The problem at this site was one of mixed chemistry. The target, a bacterial RNA-binding protein, presented a mostly helical surface on which a phenylalanine, a methionine and prolines lay among glutamates, glutamines and lysines. A binder had to cover the nonpolar side chains while leaving the polar groups beside them either a partner or access to water. Nothing was tested at the bench: all structures and all effects on binding described here were computed.

Target sequence: MAVKEVLKGVIKPGDWQGLEQRQRIRAVWEAVLPKSLLSQTRLVDLRHKELWVEVSASPWVQELQFMKPAILQELEKALGAGVVRDLRFQVAEGF

Starting minibinder: SNLLSEKEKRALLLAVGNEDEKILEKFIKKYSRKELKDAIDDYIDERVRRMMKSESEERIEKMKKLMKKAVRKQFEKLHKKIIKKLKNQ

Predicted starting complex, target first:
């Protein structure tokens, strides 16, 4: 089973601007984040050029704020300027 | 060692990352550009090593370089903007 087919199974219509864009964003996320942070985050939506990310607890939000310039730089490199302007973090349950 | 305390280094990095010009202006009035850059580098080195303690040395060093490049770029942009604003007052 190809990785692309598995990812399609978890993507909901209307949550993203397109399957390929979501896959690129996910790839950057997985490449940049330390492994310890990766499991504590969940990509939710890209809306008005802001990438919304759910986080399991507030201390992880602080870590992600520290990393934000690096994450945004890698997203710009992968997607081009003007696609993702900012990251928004919100604590959520269900991790 | 660096003139900024650990609490100040953390606040500086958050201000740069959040583009908080009011907080960053306070740092710029108190510390030289070089002192602020050195503080950024020192904090990144320590924080990345702590966050990535279980990761390979190769990956830790790669993250340090990535973080320094990204944070320094944003710092220089904001520092230049704020210095220009302060000179016009």
């Amino acid at each position: 089973m190809a990785v692309k087919e598995v990812l399609k199974g978890v993507i909901k219509p209307g949550d993203w601007q397109g399957l390929e864009q979501r896959q690129r964003i996910r790839a950057v996320w997985e490449a940049v984040l330390p492994k310890s942070l990766l499991s504590q985050t969940r990509l939710v939506d890209l809306r008005h050029k802001e990438l919304w990310v759910e986080v399991s607890a507030s201390p992880w939000v602080q870590e992600l704020q520290f990393m934000k310039p690096a994450i945004l730089q890698e997203l710009e490199k992968a997607l081009g300027a003007g696609v993702v302007r900012d990251l928004r973090f919100q604590v959520a349950e269900g991790f | 060692s660096n003139l900024l305390s650990e609490k100040e280094k953390r606040a500086l990095l958050l201000a740069v990352g959040n583009e908080d010009e009011k907080i960053l202006e306070k740092f710029i009035k108190k510390y030289s550009r070089k002192e602020l850059k050195d503080a950024i580098d020192d904090y990144i080195d320590e924080r990345v090593r702590r966050m990535m303690k279980s990761e390979s040395e190769e990956r830790i060093e790669k993250m340090k370089k990535l973080m320094k490049k990204a944070v320094r770029k944003q710092f220089e942009k904001l520092h230049k903007k704020i210095i220009k604003k302060l000179k016009n007052q």

In the starting model, the binder's first helix placed Leu13 against target Phe66, and its Arg10 hydrogen-bonded to target Gln62. From the third helix, Tyr43, Arg47 and Met51 also gathered around Phe66, while Met52 rested on target Pro34. Glu55, in the following loop, and Arg59, early in the fourth helix, made hydrogen bonds to the target's backbone. The rest of the fourth helix lay along the target from Met67 to Glu74. This design was the first baseline, and a mutation was kept only if it improved on the baseline of its round.

Round 1 tried M51I, and predicted binding came out about equal to the baseline's. The binder's Met51 had packed against target Glu63, Phe66 and Met67. Isoleucine kept Glu63 and Phe66 but exchanged Met67 for Pro34. A shorter, branched side chain could apparently do much the same job of covering this largely nonpolar patch. With no gain, the methionine stayed.

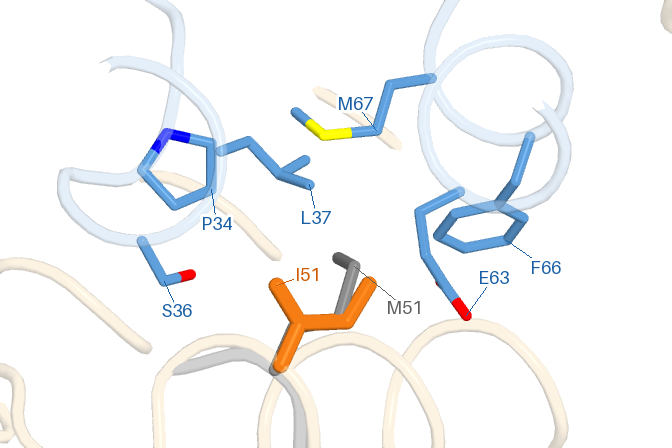
M51I beside target Pro34, Glu63, Phe66 and Met67, with the old side chain in gray, the new one in orange and the target's residues in blue. These views use one predicted model apiece and draw its polar contacts as dashes; the discussion ignores those that don't recur across predictions.

In round 2, adding E55L to the binder was predicted to make binding weaker. Glu55 had reached from the binder's loop to the backbone of target Lys35, and the leucine variant could not be placed reliably on the target. Leucine's side chain cannot accept a hydrogen bond, so the loss of that link was a plausible cause.

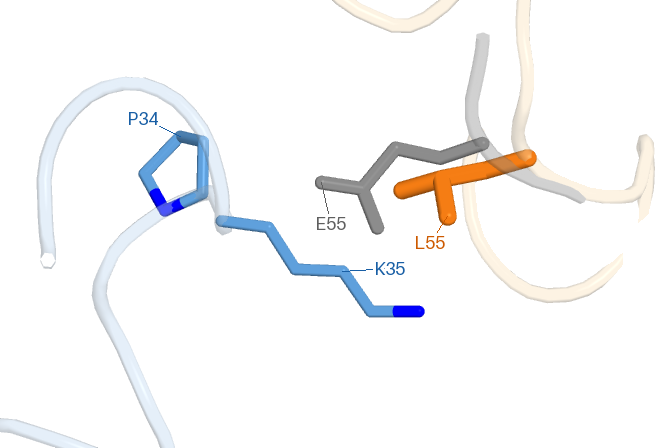
The E55L variant laid onto the earlier design's pose, near target Pro34 and Lys35.

Round 3 tested R10F, and the modelled grip on the target neither tightened nor loosened. Arginine's hydrogen bond to target Gln62 gave way to a ring that only grazed the same residue, and binder Met51 lost its contact with target Glu63. The hydrogen bond therefore seemed dispensable, at least with phenylalanine in its place. The baseline kept Arg10.

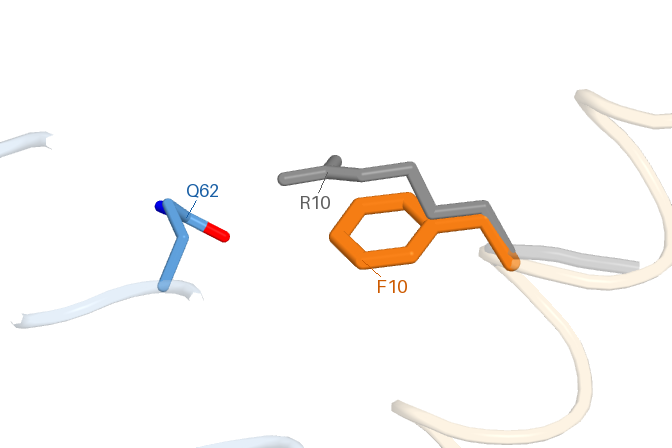
R10F on the binder, shown with target Gln62.

Round 4 looked at E55D, which did not move predicted binding appreciably. Although shorter than glutamate by a methylene, aspartate preserved the hydrogen bond to the backbone of target Lys35 and also packed against that residue. Elsewhere, binder Leu13 lost touch with target Phe66. The loop evidently had some latitude in how it delivered a carboxylate, but the exchange offered no advantage and was not adopted.

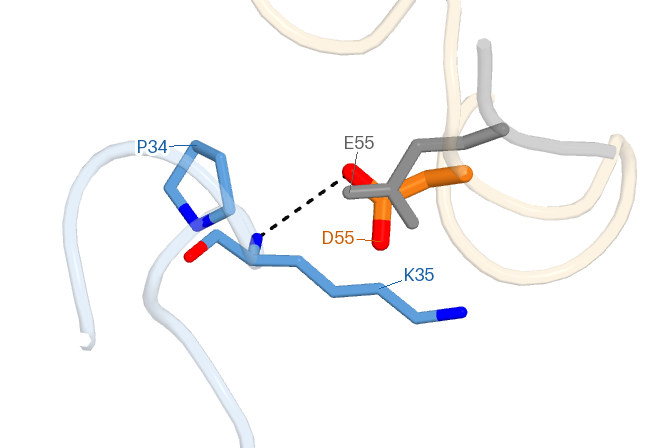
E55D next to target Pro34 and Lys35.

After M51K in round 5, computed binding deteriorated. The methionine's packing on target Glu63, Phe66 and Met67 was replaced by no dependable arrangement. A lysine might have been expected to pair with Glu63, but it would also have brought a charge up against Phe66 and Met67. The cost of stripping water from that charge probably outweighed any attraction.

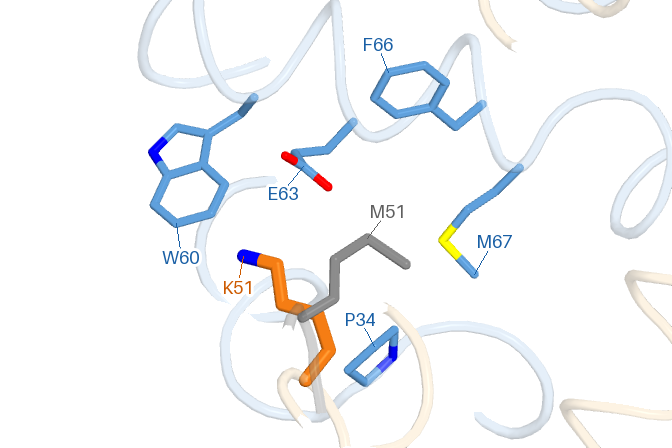
M51K among target Pro34, Trp60, Glu63, Phe66 and Met67.

With R10L in round 6, predicted binding came out weaker than the baseline's, and the model did not settle on a convincing complex. Leucine could not make arginine's hydrogen bond to target Gln62, but neither could phenylalanine, which had been tolerated. The contacts did not explain why these nonpolar replacements at binder position 10 fared differently.

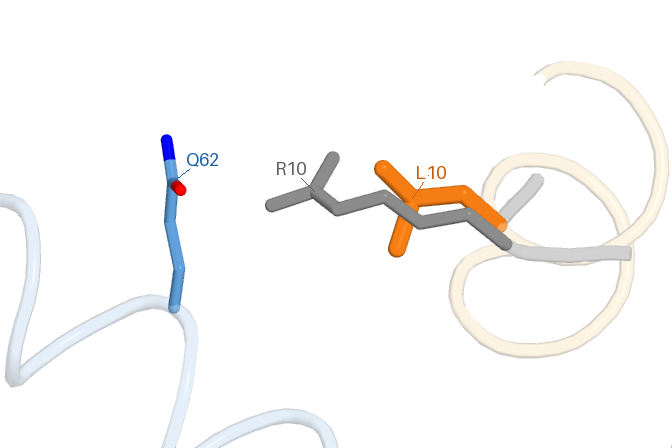
The R10L variant superimposed on the earlier design's pose, with target Gln62.

Round 7 introduced A70F, which was expected to weaken binding. The binder's Ala70, in its fourth helix, had sat against Pro69, Ala70 and Gln73 of the target. No trustworthy pose emerged with phenylalanine. Where a side chain as small as a methyl group already reaches the opposing helix, there is usually little spare room, and the ring may have forced the helices apart.

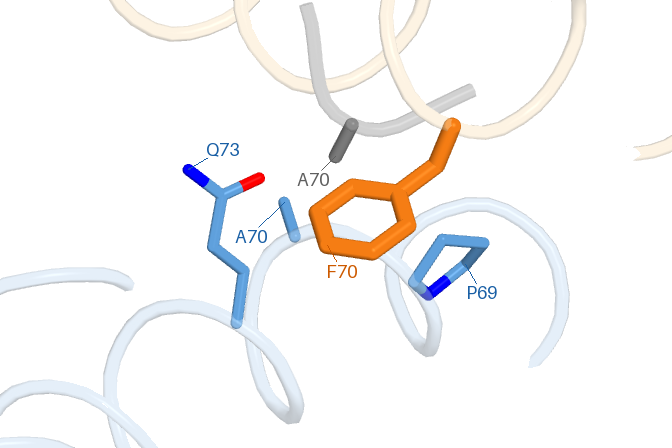
A70F on the binder, facing target Pro69, Ala70 and Gln73.

The predicted grip of the E55F variant, in round 8, loosened. Its position on the target was uncertain, and the ring had no means of reproducing glutamate's hydrogen bond to the backbone of target Lys35. Aromatic rings often stack well on proline, but having target Pro34 nearby did not rescue this one. As with leucine, nonpolar surface seemed a poor substitute for the acid.

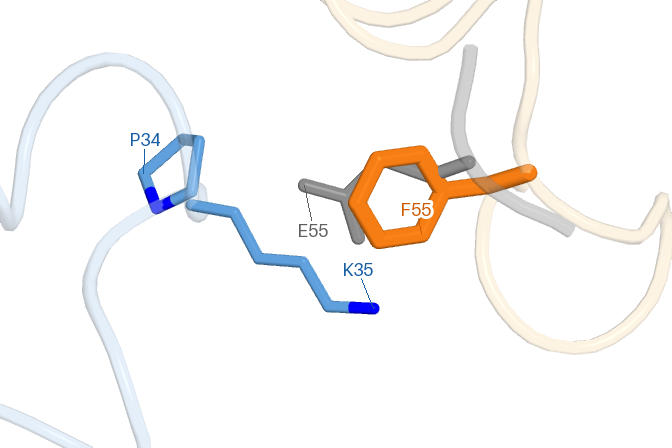
The E55F variant overlaid on the earlier design's pose, beside target Pro34 and Lys35.

Round 9 looked at M51E, which impaired modelled binding and left the docking in doubt. A carboxylate in the methionine's place would have faced the nonpolar Phe66 and Met67 of the target, as well as the like charge of its Glu63. Charges of both signs had now fared poorly where isoleucine was accepted, suggesting that binder position 51 needed a hydrophobic side chain.

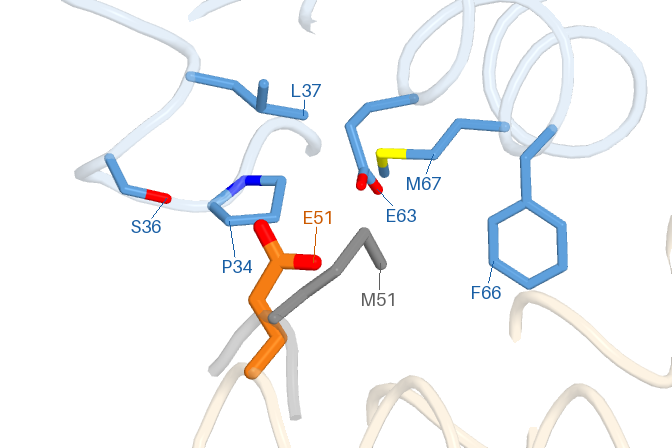
The M51E variant laid onto the earlier design's pose, among target Pro34, Leu37, Glu63, Phe66 and Met67.

Predicted binding declined after M63Y in round 10. The binder's Met63, in the fourth helix, had packed against target Met67, whereas the tyrosine variant gave no reliable complex. Methionine is slender and can bend to fit a neighbor. A rigid ring tipped with a hydroxyl may have been too bulky or too polar for the same space.

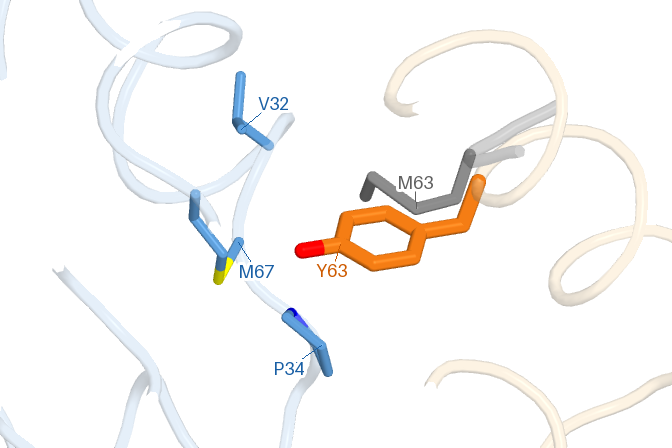
M63Y on the binder, near target Val32, Pro34 and Met67.

With M63Q in round 11, binding again came out weaker than the baseline's in the prediction, with no well-defined pose. Glutamine is close to methionine in length and flexibility, so bulk alone could hardly account for both results at this position. The likelier reading was that target Met67 was best met by a flexible, nonpolar partner, which neither replacement supplied.

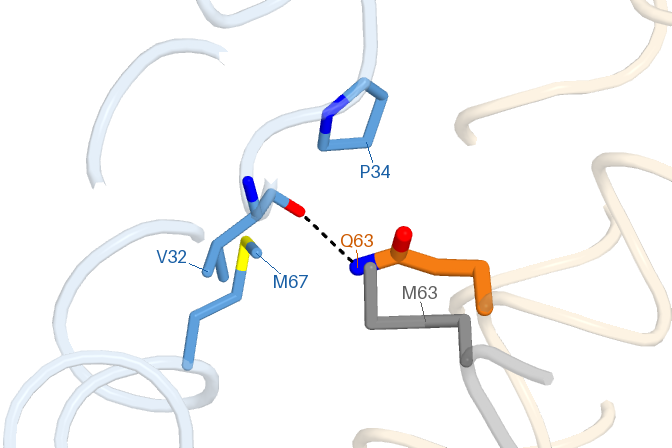
M63Q on the binder, shown with target Val32, Pro34 and Met67.

In round 12, putting R59M into the binder was predicted to make binding weaker. Arg59 had hydrogen-bonded to the backbone of Leu33, in a loop of the target, and without it the complex could not be modelled with confidence. Backbone carbonyls outside helices are often free to accept hydrogen bonds, which arginine readily donates. Methionine kept much of the reach but none of the donors or charge, probably removing an anchor.

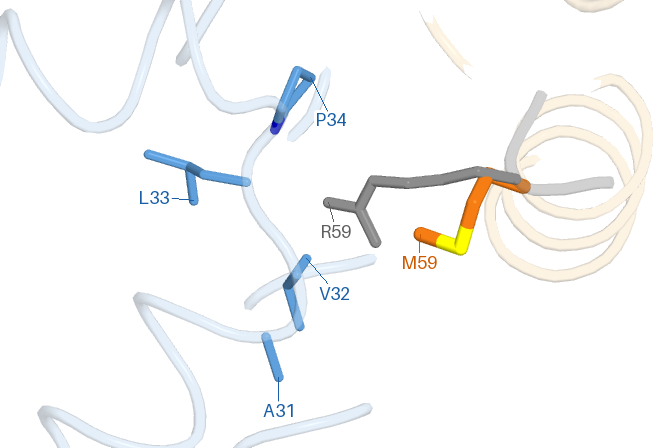
R59M alongside target Ala31, Val32, Leu33 and Pro34.

Round 13 tested E55K, and the computed grip on the target loosened. No credible pose replaced the one in which glutamate had bonded to the backbone of target Lys35. The mutation turned a hydrogen-bond acceptor into a donor and put a positive charge near the target's lysine, and either change could have been responsible.

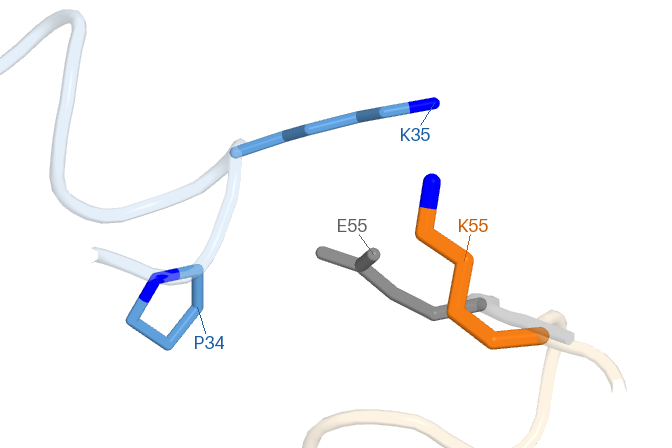
The E55K variant placed on the earlier design's pose, near target Pro34 and Lys35.

Round 14 examined E55Q, which impaired predicted binding and likewise left the binder's placement unresolved. Glutamine has nearly the shape of glutamate and could in principle still have accepted a hydrogen bond from the backbone of target Lys35. Yet among the replacements at binder position 55, only aspartate had held level. That pattern pointed to the negative charge itself, perhaps because a carboxylate is a stronger acceptor and also complements the nearby lysine.

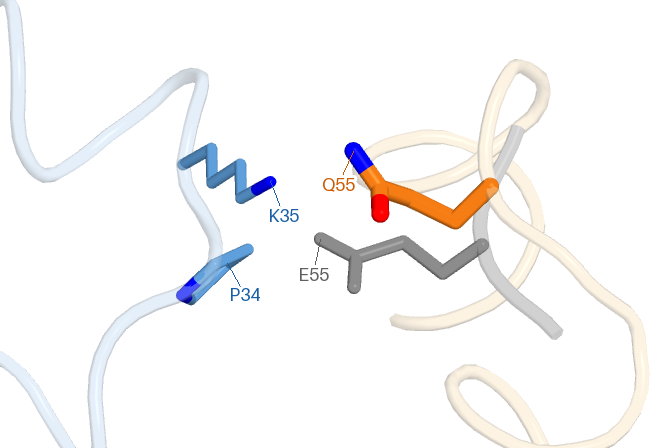
E55Q beside target Pro34 and Lys35.

After R47L in round 15, predicted binding improved. Arg47, in the binder's third helix, had formed a salt bridge with target Glu63 while packing against Phe66. Leucine kept the contact with Phe66, and the binder's Arg50, about a helical turn away, took over the salt bridge. The gain may have come from giving the ring a wholly nonpolar neighbor without leaving the acid unpaired. R47L was carried forward as the new baseline.

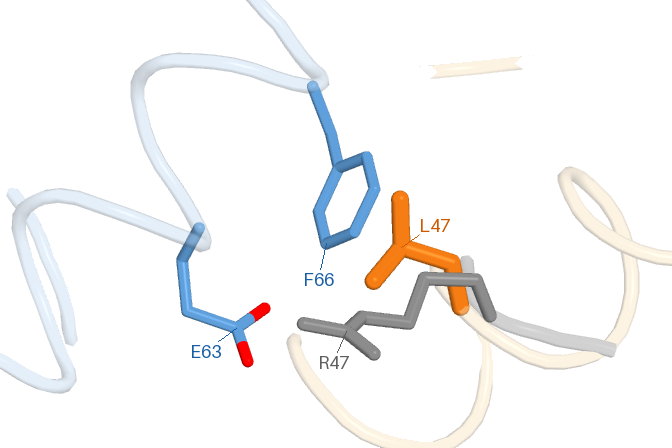
R47L facing target Glu63 and Phe66.

With L14I in round 16, modelled binding came out weaker than for the new baseline. In that baseline, Leu14 of the binder's first helix lay against target Phe66, but the isoleucine variant had no secure pose. The two residues are isomers, which implicated shape more than hydrophobicity. Isoleucine branches closer to the backbone and may have fitted less well against the ring or within its own helix. Leu14 stayed.

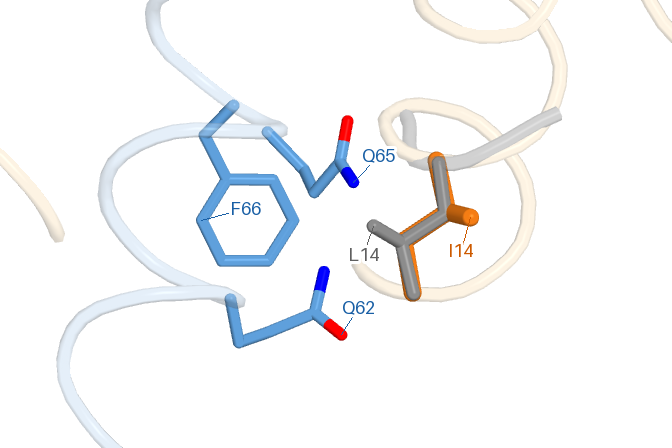
L14I near target Gln62, Gln65 and Phe66.

In round 17, adding L47W to the baseline was predicted to make binding much tighter. Leucine had touched only target Phe66. Tryptophan spread across Pro34, Leu37, Glu63, Phe66 and Met67 of the target and also hydrogen-bonded to Glu63. Its indole probably suited this mixed patch because it combines a broad nonpolar face with an NH able to donate to the acid.

The surrounding contacts shifted too. Binder Arg50 gave up its salt bridge to Glu63, and binder Met51 moved off target Met67 and onto Leu37. Binder Leu14 gained contact with target Gln62, and the binder's own Met67 with target Phe66. The large improvement despite the lost salt bridge suggested that this particular ion pair was not essential. Trp47 was kept.

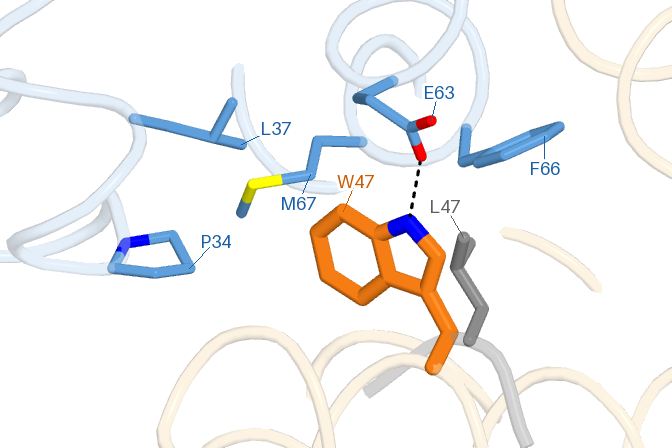
L47W among target Pro34, Leu37, Glu63, Phe66 and Met67.

The best design overall thus differed from the start by a single net mutation, R47W, reached by way of leucine. Its interface was modelled with confidence, and its predicted binding was far better than that of the starting design.

Final sequence: SNLLSEKEKRALLLAVGNEDEKILEKFIKKYSRKELKDAIDDYIDEWVRRMMKSESEERIEKMKKLMKKAVRKQFEKLHKKIIKKLKNQ

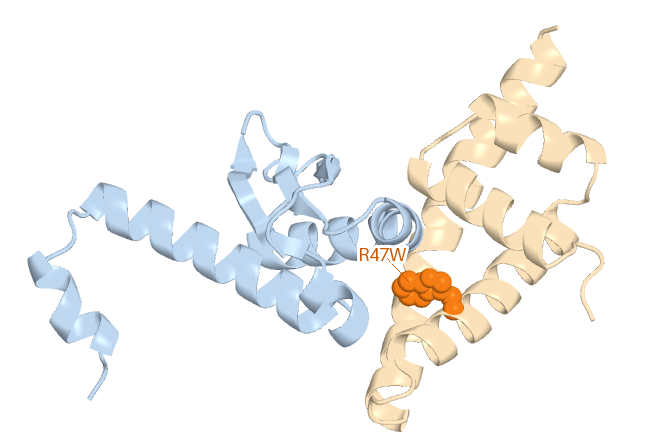
The whole final complex, with the target in pale blue, the binder in pale orange and Trp47, the side chain that differs from the start, as orange spheres.

Taken together, the predictions favored a binder built around target Phe66 and the adjoining patch of Pro34, Leu37 and Met67. Tryptophan at binder position 47 served best there, covering the patch while hydrogen-bonding to target Glu63. In the final model, binder Leu13, Leu14, Tyr43 and Met67 also surrounded Phe66, with leucine preferred over isoleucine at 14. The predictions called for a nonpolar residue at 51, with methionine and isoleucine comparable before Trp47 was introduced, and for keeping methionine at 63 and the small alanine at 70.

At the polar edge, they favored an acid at binder position 55 for the backbone of target Lys35, and arginine at 59 for the backbone of target Ala31 and Leu33. Position 10 was less clear, since phenylalanine had been tolerated and leucine had not, although Arg10 reached target Gln62, Glu63 and Phe66 in the final model. The changes the predictions counted against most clearly were a charge at 51, loss of the carboxylate at 55 or the arginine at 59, a polar group at 63, and a bulky ring at 70.